Student: Which surface of the target does the binder cover? The target is the ribosomal processing cysteine protease Prp from Anaerococcus: MIDVTLLIKKEKRLGFAIKGHANFDQHGYDIVCAAVSILSYTAVNTLDYYEIDFDFFDDENEMKVSLKNSNEKSEIILNNFEIGIKTLLTNYNEYVNLNYREV

The starting binder is a nanobody: QVQLQESGGGLVQAGGSLRLSCAASGSTFIIFRMGWYRQAPGKEREQVAGIFSYGTTTYADSVKGRFTISRDNDTVYLQMNSLKPEDTAVYYCAAALPDLSVSSFSIAYWGQGTQVTVSS

Predicted structure:
């Protein structure tokens, strides 16, 4: 199970966190892990490309991206990430959770 | 394969400065993130600073304002100012590539480490 958490403040997206287990040997898990990974890395790379300040935490168990403030570009990027995860849930909801946390 | 070569460690008095360098060689496709980690005796390895492909930098709270990471092509630098005895550790250069396993957002390549010792 992959847990995706959107970080929210007053309905603005301020980042996300991703947690999951390393022991996925099933081919179905490989596809879902790859989809979540490309969505998350693309979001981070796009924030970086547009010079949006963010904090980044990455260890063996969790990846976390957080912003102090939102702007028009960061909202679009993080909304795109959220939409991507929701799209994935349409067919793979047994492998991915989407949660929201007020920050 | 990417190879990381660190330099610039040593012994310095508290309040002093050091500059670490890390040269990356080999396949130079987009390296998602390069950075510096450190490990003091008996402690877990911890992130010190990172720099992303397009220049965004991140810092551990304990080093903000004192350390500056920068990049020139495939070489990453860590300027360490106002050093404290608590900064004593082995410092490792690291390079991250996209990992398609979500549960393993780990560094793909590590350097050998360079000792930084800050005396009182």
């Amino acid at each position: 199970m992959i847990d995706v958490t959107l970080l929210i403040k007053k309905e603005k997206r301020l980042g996300f966190a991703i947690k999951g287990h390393a022991n996925f040997d099933q081919h179905g898990y490989d596809i879902v892990c790859a989809a979540v990974s490309i969505l998350s890395y693309t979001a981070v790379n796009t924030l970086d490309y547009y010079e949006i300040d963010f904090d980044f935490f990455d260890d063996e168990n969790e990846m976390k991206v957080s912003l102090k403030n939102s702007n028009e570009k960061s909202e679009i990027i993080l909304n795109n990430f959220e939409i991507g995860i929701k799209t994935l849930l349409t067919n793979y909801n047994e492998y991915v959770n989407l949660n929201y946390r007020e920050v | 394969q990417v190879q990381l070569q660190e330099s610039g460690g040593g012994l310095v008095q508290a309040g002093g400065s050091l500059r670490l360098s890390c040269a990356a060689s080999g396949s130079t496709f987009i390296i998602f993130r390069m950075g510096w980690y450190r490990q003091a005796p008996g402690k877990e390895r911890e992130q010190v600073a990172g720099i992303f492909s397009y220049g965004t930098t991140t810092y551990a709270d304990s080093v903000k304002g004192r350390f500056t990471i920068s990049r020139d092509n495939d070489t990453v630098y860590l300027q360490m100012n106002s050093l404290k005895p608590e900064d004593t550790a082995v410092y490792y250069c690291a390079a991250a590539l996209p990992d398609l396993s979500v549960s393993s957002f780990s560094i793909a390549y590590w350097g050998q480490g360079t000792q930084v010792t800050v005396s009182s």

Tutor: It covers a helix bearing target Tyr41, Val44 and Asp48, and the neighbouring stretch around target Phe54 and Phe56. Numbering runs sequentially along each chain, without an antibody scheme. Every structure and change in binding here is computed, not measured. Each variant is compared with the reference, the best design so far.

Student: How does p.Pro98Thr in the binder's CDR3 look for binding?

Tutor: Unremarkable, with predicted binding about unchanged. Threonine rests against target Tyr41 as proline does, so that contact doesn't seem to need proline's ring. The reference stays.

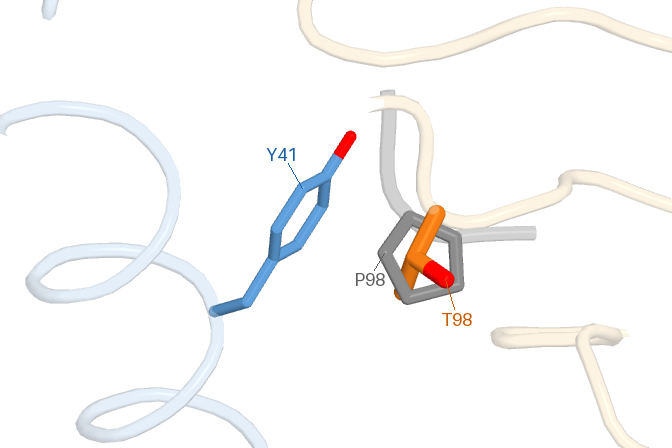
Binder edit p.Pro98Thr beside target Tyr41, with the old side chain gray, the new one orange and target residues blue, as in all close-ups. These views use one predicted model apiece and draw its polar contacts as dashes; the text goes by what most predictions agree on, which may be fewer bonds.

Student: Do p.Tyr54Ile in CDR2 and p.Ser104Tyr in CDR3 strengthen or weaken the complex?

Tutor: They weaken it in the prediction, and no reliable pose emerges. Binder Tyr54 lies against target Asp48 and Tyr49, while Ser104 has no steady partner. Losing one ring or accommodating the other could be responsible.

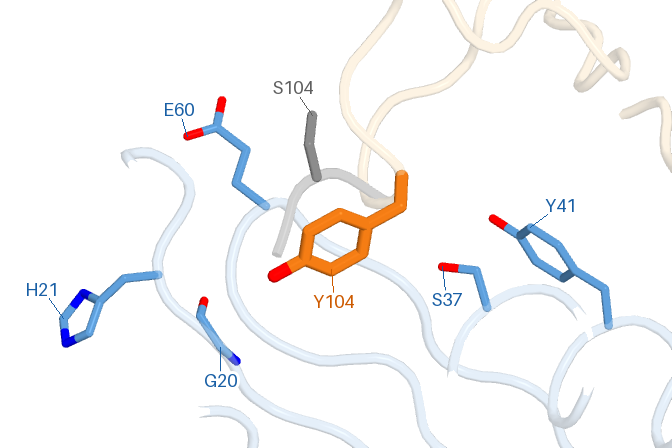
Edit p.Ser104Tyr laid onto the earlier pose, near target Gly20, His21, Ser37, Tyr41 and Glu60.

Student: Is p.Ser53Arg in CDR2 likely to strengthen binding?

Tutor: Yes, likely. Both residues hydrogen-bond to target Asp48 through their backbone, so the contacts don't explain the gain. Positive charge near that acid may help, though no salt bridge appears. This becomes the reference.

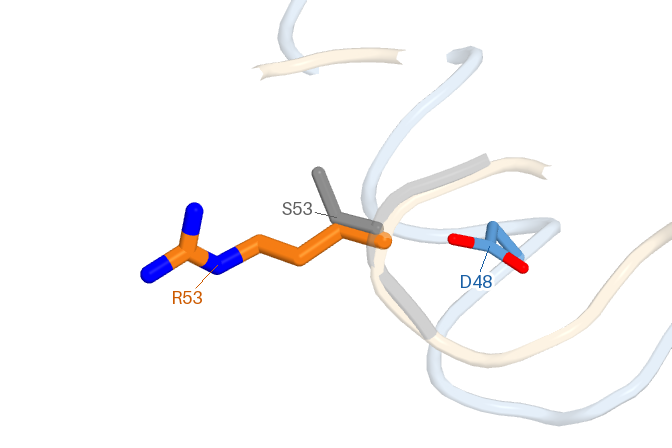
Edit p.Ser53Arg beside target Asp48.

Student: Any binding penalty from p.Arg33Phe in CDR1 with p.Asp99Ser in CDR3?

Tutor: None; it's a predicted bonus, and both carry forward. Binder Phe33 meets target Phe56 as arginine did, plausibly a better match for an aromatic ring. Position 99 loses its backbone hydrogen bond to target Tyr41 and only grazes Ala34.

The pose shifts too. CDR3 gives up hydrogen bonds to target Ser37 and Gly20, but the framework engages: binder Tyr37 and Gln47 bond to the backbone of target Asp58 and Phe56 respectively, and binder Arg45 forms a salt bridge with target Glu60. Neither edit can be credited alone.

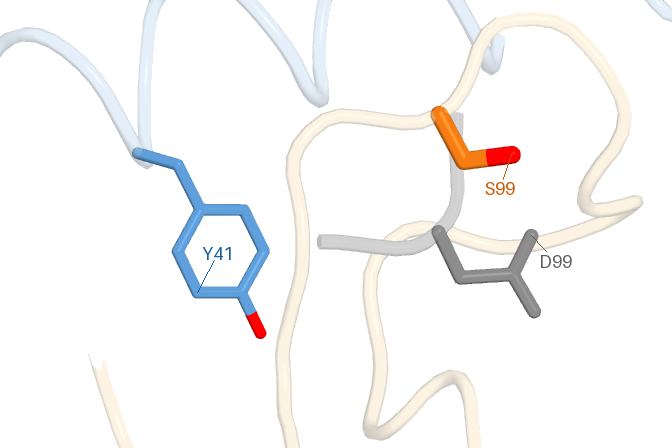
Edit p.Asp99Ser with target Tyr41.

Student: How do p.Phe52Leu in CDR2 and p.Val102Ile in CDR3 look?

Tutor: Poor; predicted binding deteriorates. Binder Leu52 keeps phenylalanine's partners, target Val44, Asp48, Phe54 and Phe56, while position 102 moves from brushing target Cys33 to lying against Asp30. Binder Gln47 loses its bond to target Phe56. We keep the reference.

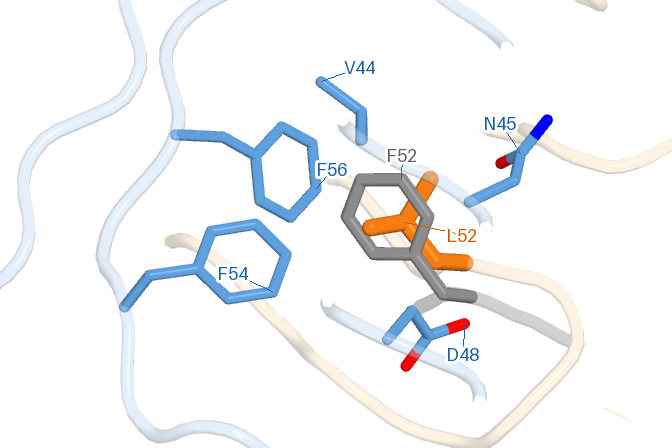
Edit p.Phe52Leu among target Val44, Asn45, Asp48, Phe54 and Phe56.

Student: Does p.Phe52Leu with p.Ser101Asp in CDR3 strengthen or weaken the complex?

Tutor: It is predicted to weaken it. Leucine again keeps the same partners, and binder Gln47 again loses its bond. Neither serine nor aspartate at 101 holds a steady contact. The shared leucine is a suspect, at least with this CDR3.

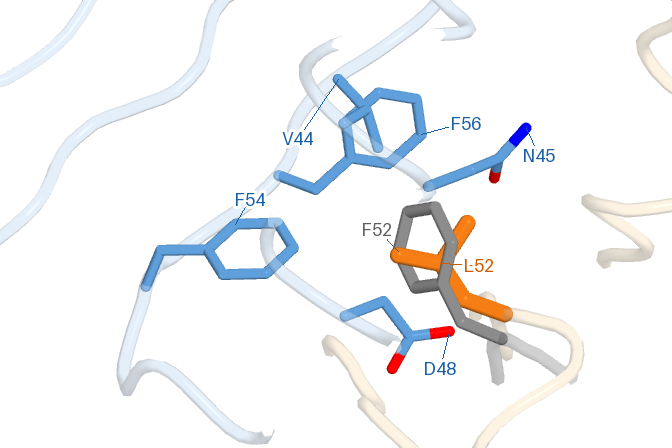
Edit p.Phe52Leu with target Val44, Asn45, Asp48, Phe54 and Phe56.

Student: Is p.Ser101Asp with p.Phe105Ser, both in CDR3, likely to strengthen binding?

Tutor: No, it probably weakens it greatly, leaving no trustworthy pose. Binder Phe105 nestles against target Ile2, Ile18, Gly20 and Ser37, and serine gives up that bulk. Aspartate also brings negative charge to an acidic target. This pairing cannot separate the two effects.

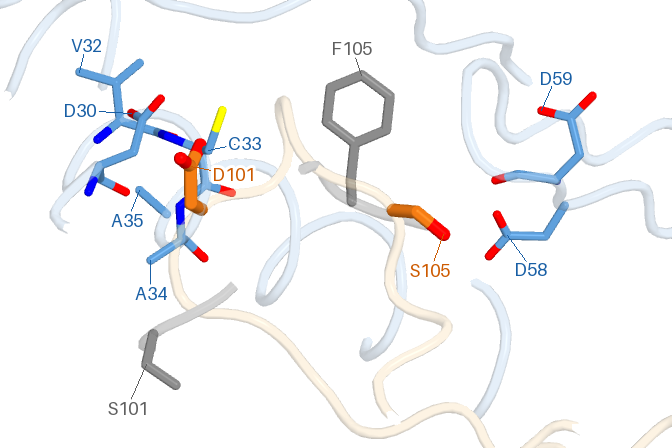
Edits p.Phe105Ser and p.Ser101Asp laid onto the earlier pose, near target Asp30, Cys33, Ala34, Asp58 and Asp59.

Student: Any binding penalty from p.Val102Ile alone?

Tutor: None predicted, and no bonus either, so the reference stays. Isoleucine settles against target Ile2, Gly20 and Cys33, where valine only brushed Cys33. Binder Gln47 loses its bond here too, so that loss alone hardly explains the earlier setbacks. Leucine looks the likelier cost in their pairing.

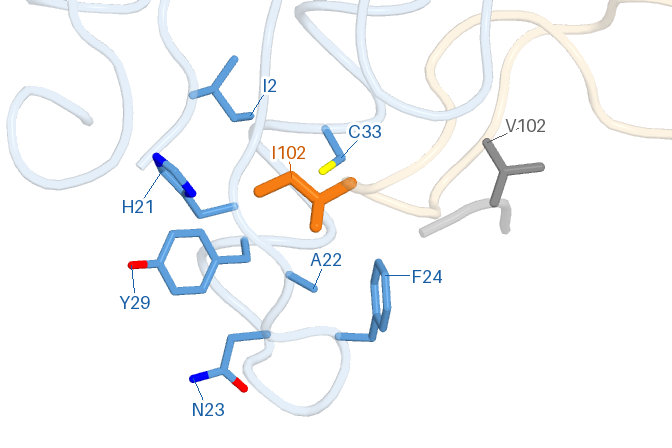
Edit p.Val102Ile, with the old binder laid onto the new pose, near target Ile2, His21, Phe24, Tyr29 and Cys33.

Student: How does p.Ser103Gly in CDR3 look?

Tutor: Very poor; predicted binding deteriorates sharply. Serine only skims target His21 and Cys33, and glycine skims Met63. Binder Phe32 replaces Ala96 against target Tyr41, and binder Gln47 loses its bond. Since serine touches so little, I infer that glycine's flexibility unsettles the loop.

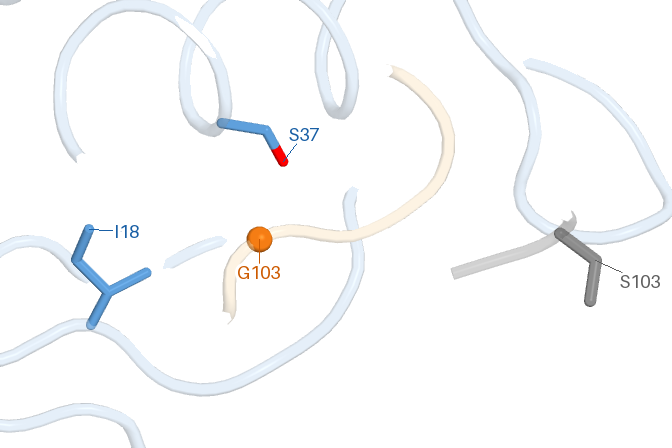
Edit p.Ser103Gly, with the old binder laid onto the new pose, near target Ile18 and Ser37.

Student: Do p.Val102Ile and p.Ser104Arg strengthen or weaken the complex?

Tutor: Neither, as modelled. Binder Ile102 now leans on target Tyr29 and Asp30. Position 104 trades a glancing contact with target Cys33 for equally faint ones with Ser37 and Glu60, forming no salt bridge. The reference stands.

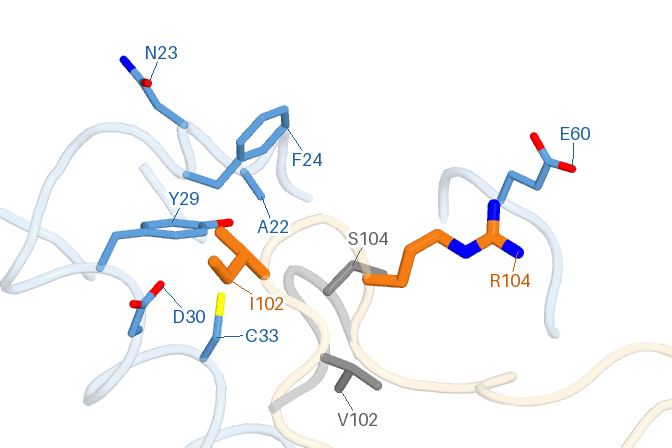
Edits p.Ser104Arg and p.Val102Ile near target Phe24, Tyr29, Asp30, Cys33 and Glu60.

Student: Is p.Phe52Asp with p.Ser103Glu likely to strengthen binding?

Tutor: No, it probably weakens it severely, and the pose becomes uncertain. Aspartate would put a charge against target Val44, Phe54 and Phe56, next to the like-charged Asp48. That looks costly, although glutamate replacing the lightly engaged binder Ser103 may contribute.

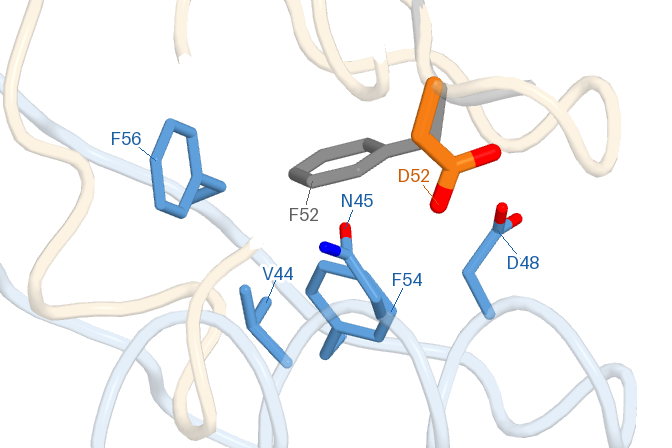
Edit p.Phe52Asp laid onto the earlier pose, among target Val44, Asn45, Asp48, Phe54 and Phe56.

Student: Any binding penalty from p.Phe52Leu with p.Phe105Ser?

Tutor: None; it's a predicted bonus, giving a new reference. Binder Leu52 retains the same partners, but the pose shifts. Position 105 leaves the patch around target Ile18, and its serine hydrogen-bonds to target Asp58 and touches Glu60. Binder Gln47 gains contact with target Phe57 and a bond to Asp58's backbone, while binder Phe32 moves from target Asn45 to Tyr41.

Both edits fared badly with other partners, so their value seems to depend on context, perhaps on this new arrangement.

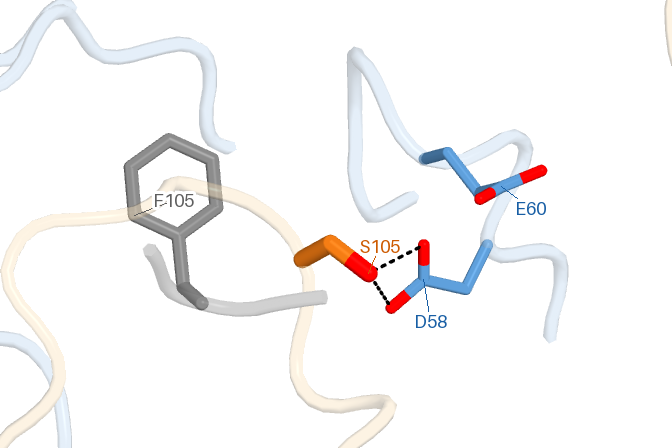
Edit p.Phe105Ser, with the old binder laid onto the new pose, beside target Asp58 and Glu60.

Student: How does p.Phe29Asp in CDR1 with p.Val102Ile look?

Tutor: Promising: predicted binding improves, and both edits join the reference. The contacts don't explain it. Binder position 29 has no steady partner before or after, and Ile102 loses valine's contact with target Phe24. Isoleucine was neutral earlier, but in another pose, so the credit stays open.

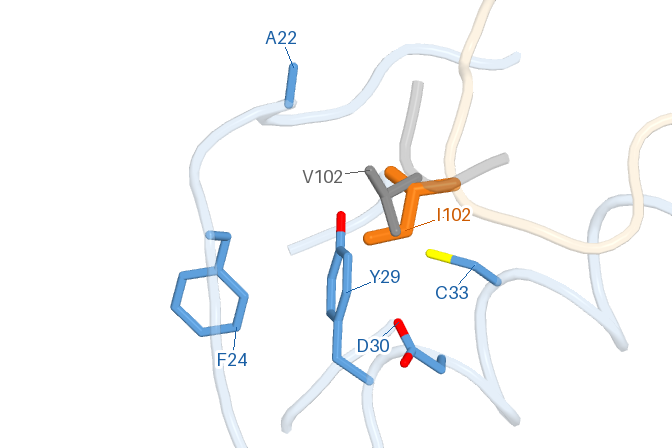
Edit p.Val102Ile near target Ala22, Phe24, Tyr29, Asp30 and Cys33.

Student: Do p.Ser104Gln and p.Ser106His in CDR3 strengthen or weaken the complex?

Tutor: They weaken it greatly in the prediction. Binder Ser104 now touches target Lys19 and pairs backbone to backbone with Met63; glutamine abandons both for Phe24. Binder His106 reaches target Tyr41 and Met63 and keeps the backbone bond to Asp58, but loses serine's side-chain bond to it. Binder Ile107 also leaves that aspartate. Small residues seem to fit this stretch better.

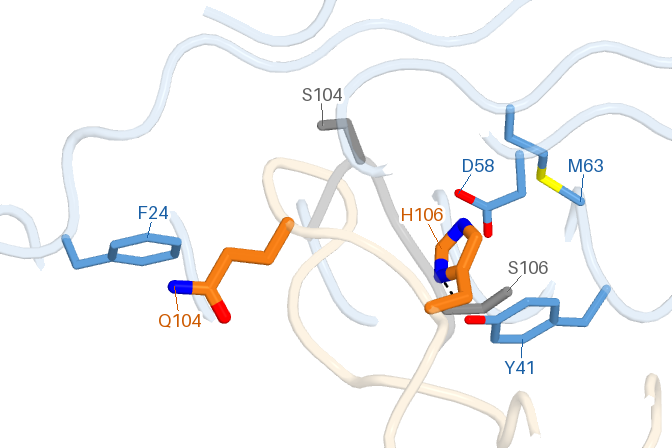
Edits p.Ser104Gln and p.Ser106His, with the old binder laid onto the new pose, near target Phe24, Tyr41, Asp58 and Met63.

Student: Is p.Leu52Val with p.Ser105Leu likely to strengthen binding?

Tutor: No, it probably weakens it substantially. The shorter binder Val52 keeps target Asp48 and Phe54 but no longer reaches Val44 or Phe56. Binder Leu105 lacks the hydroxyl for bonding to target Asp58 and moves to Cys33, Ser37 and Tyr41. The pose shifts, and binder Ser99 loses its backbone bond to target Ser37. Either edit could be costly.

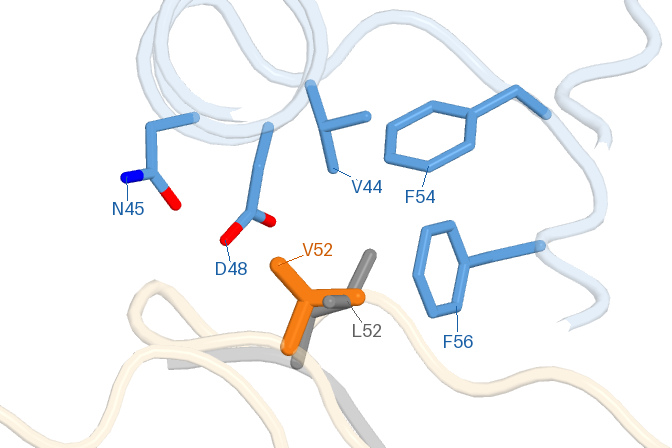
Edit p.Leu52Val among target Val44, Asn45, Asp48, Phe54 and Phe56.

Student: Any binding penalty from p.Leu52Tyr with p.Leu100Tyr in CDR3?

Tutor: Yes, a large predicted penalty, with no dependable pose. Binder Leu100 sits against target Ala34 and Ile38, where tyrosine may be too bulky. At 52, phenylalanine fitted earlier, so any trouble there might come from the hydroxyl or the changed pose.

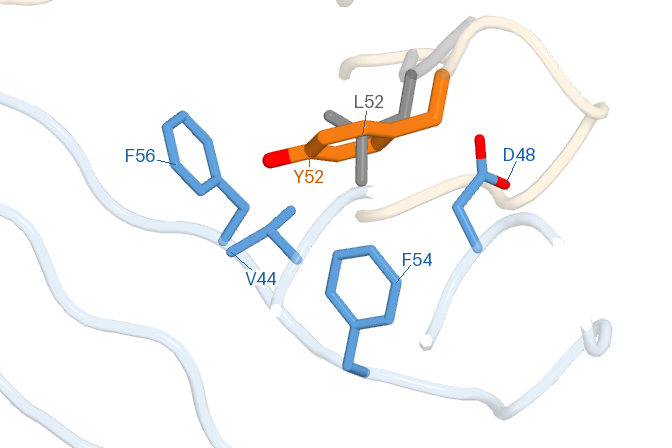
Edit p.Leu52Tyr among target Val44, Asp48, Phe54 and Phe56.

Student: How does p.Ser103Gly look on the current reference?

Tutor: Poor; predicted binding deteriorates. A faint contact with target Ser37 gives way to one with His21, and neighbouring binder Ser104 loses its backbone pairing with target Met63. That again suggests serine helps shape the loop.

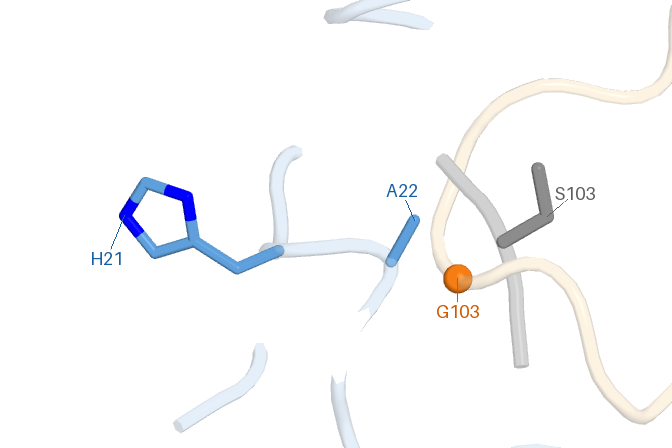
Edit p.Ser103Gly near target His21 and Ala22.

Student: Which design is best overall?

Tutor: The one carrying p.Phe29Asp, p.Arg33Phe, p.Phe52Leu, p.Ser53Arg, p.Asp99Ser, p.Val102Ile and p.Phe105Ser. It is predicted to bind far better than the start, with a confidently modelled interface: QVQLQESGGGLVQAGGSLRLSCAASGSTDIIFFMGWYRQAPGKEREQVAGILRYGTTTYADSVKGRFTISRDNDTVYLQMNSLKPEDTAVYYCAAALPSLSISSSSIAYWGQGTQVTVSS

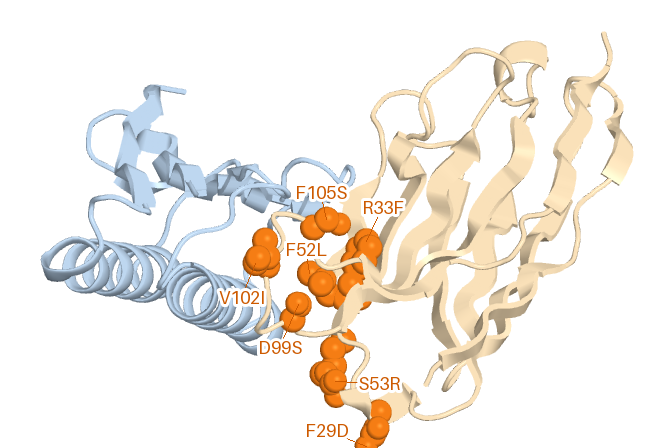
The final complex, with the target pale blue, the binder pale orange and side chains that differ from the start as orange spheres.

Student: So what does this target want from a binder?

Tutor: The predictions favor nonpolar side chains over target Tyr41, Val44, Phe54 and Phe56: phenylalanines at binder 32 and 33, and leucine at 52 when paired with Ser105. Binder Leu100 covers target Ala34 and Ile38.

Around these, they favor hydrogen bonds to the target's acids. Binder Arg53, Tyr54 and Thr56 hold target Asp48, largely through their backbone. Small polar Ser105 and Ser106 engage target Asp58, while binder Ser104 pairs with target Met63. The framework matters too, with binder Tyr37 and Gln47 bonding to the target's strand backbone and Arg45 meeting target Glu60.

The clearest thing to avoid is glycine at binder 103. On evidence from paired edits only, the predictions also disfavor aspartate, valine or tyrosine at 52, isoleucine at 54, tyrosine at 100, aspartate at 101, and larger replacements for the serines at 104 to 106 in the final pose.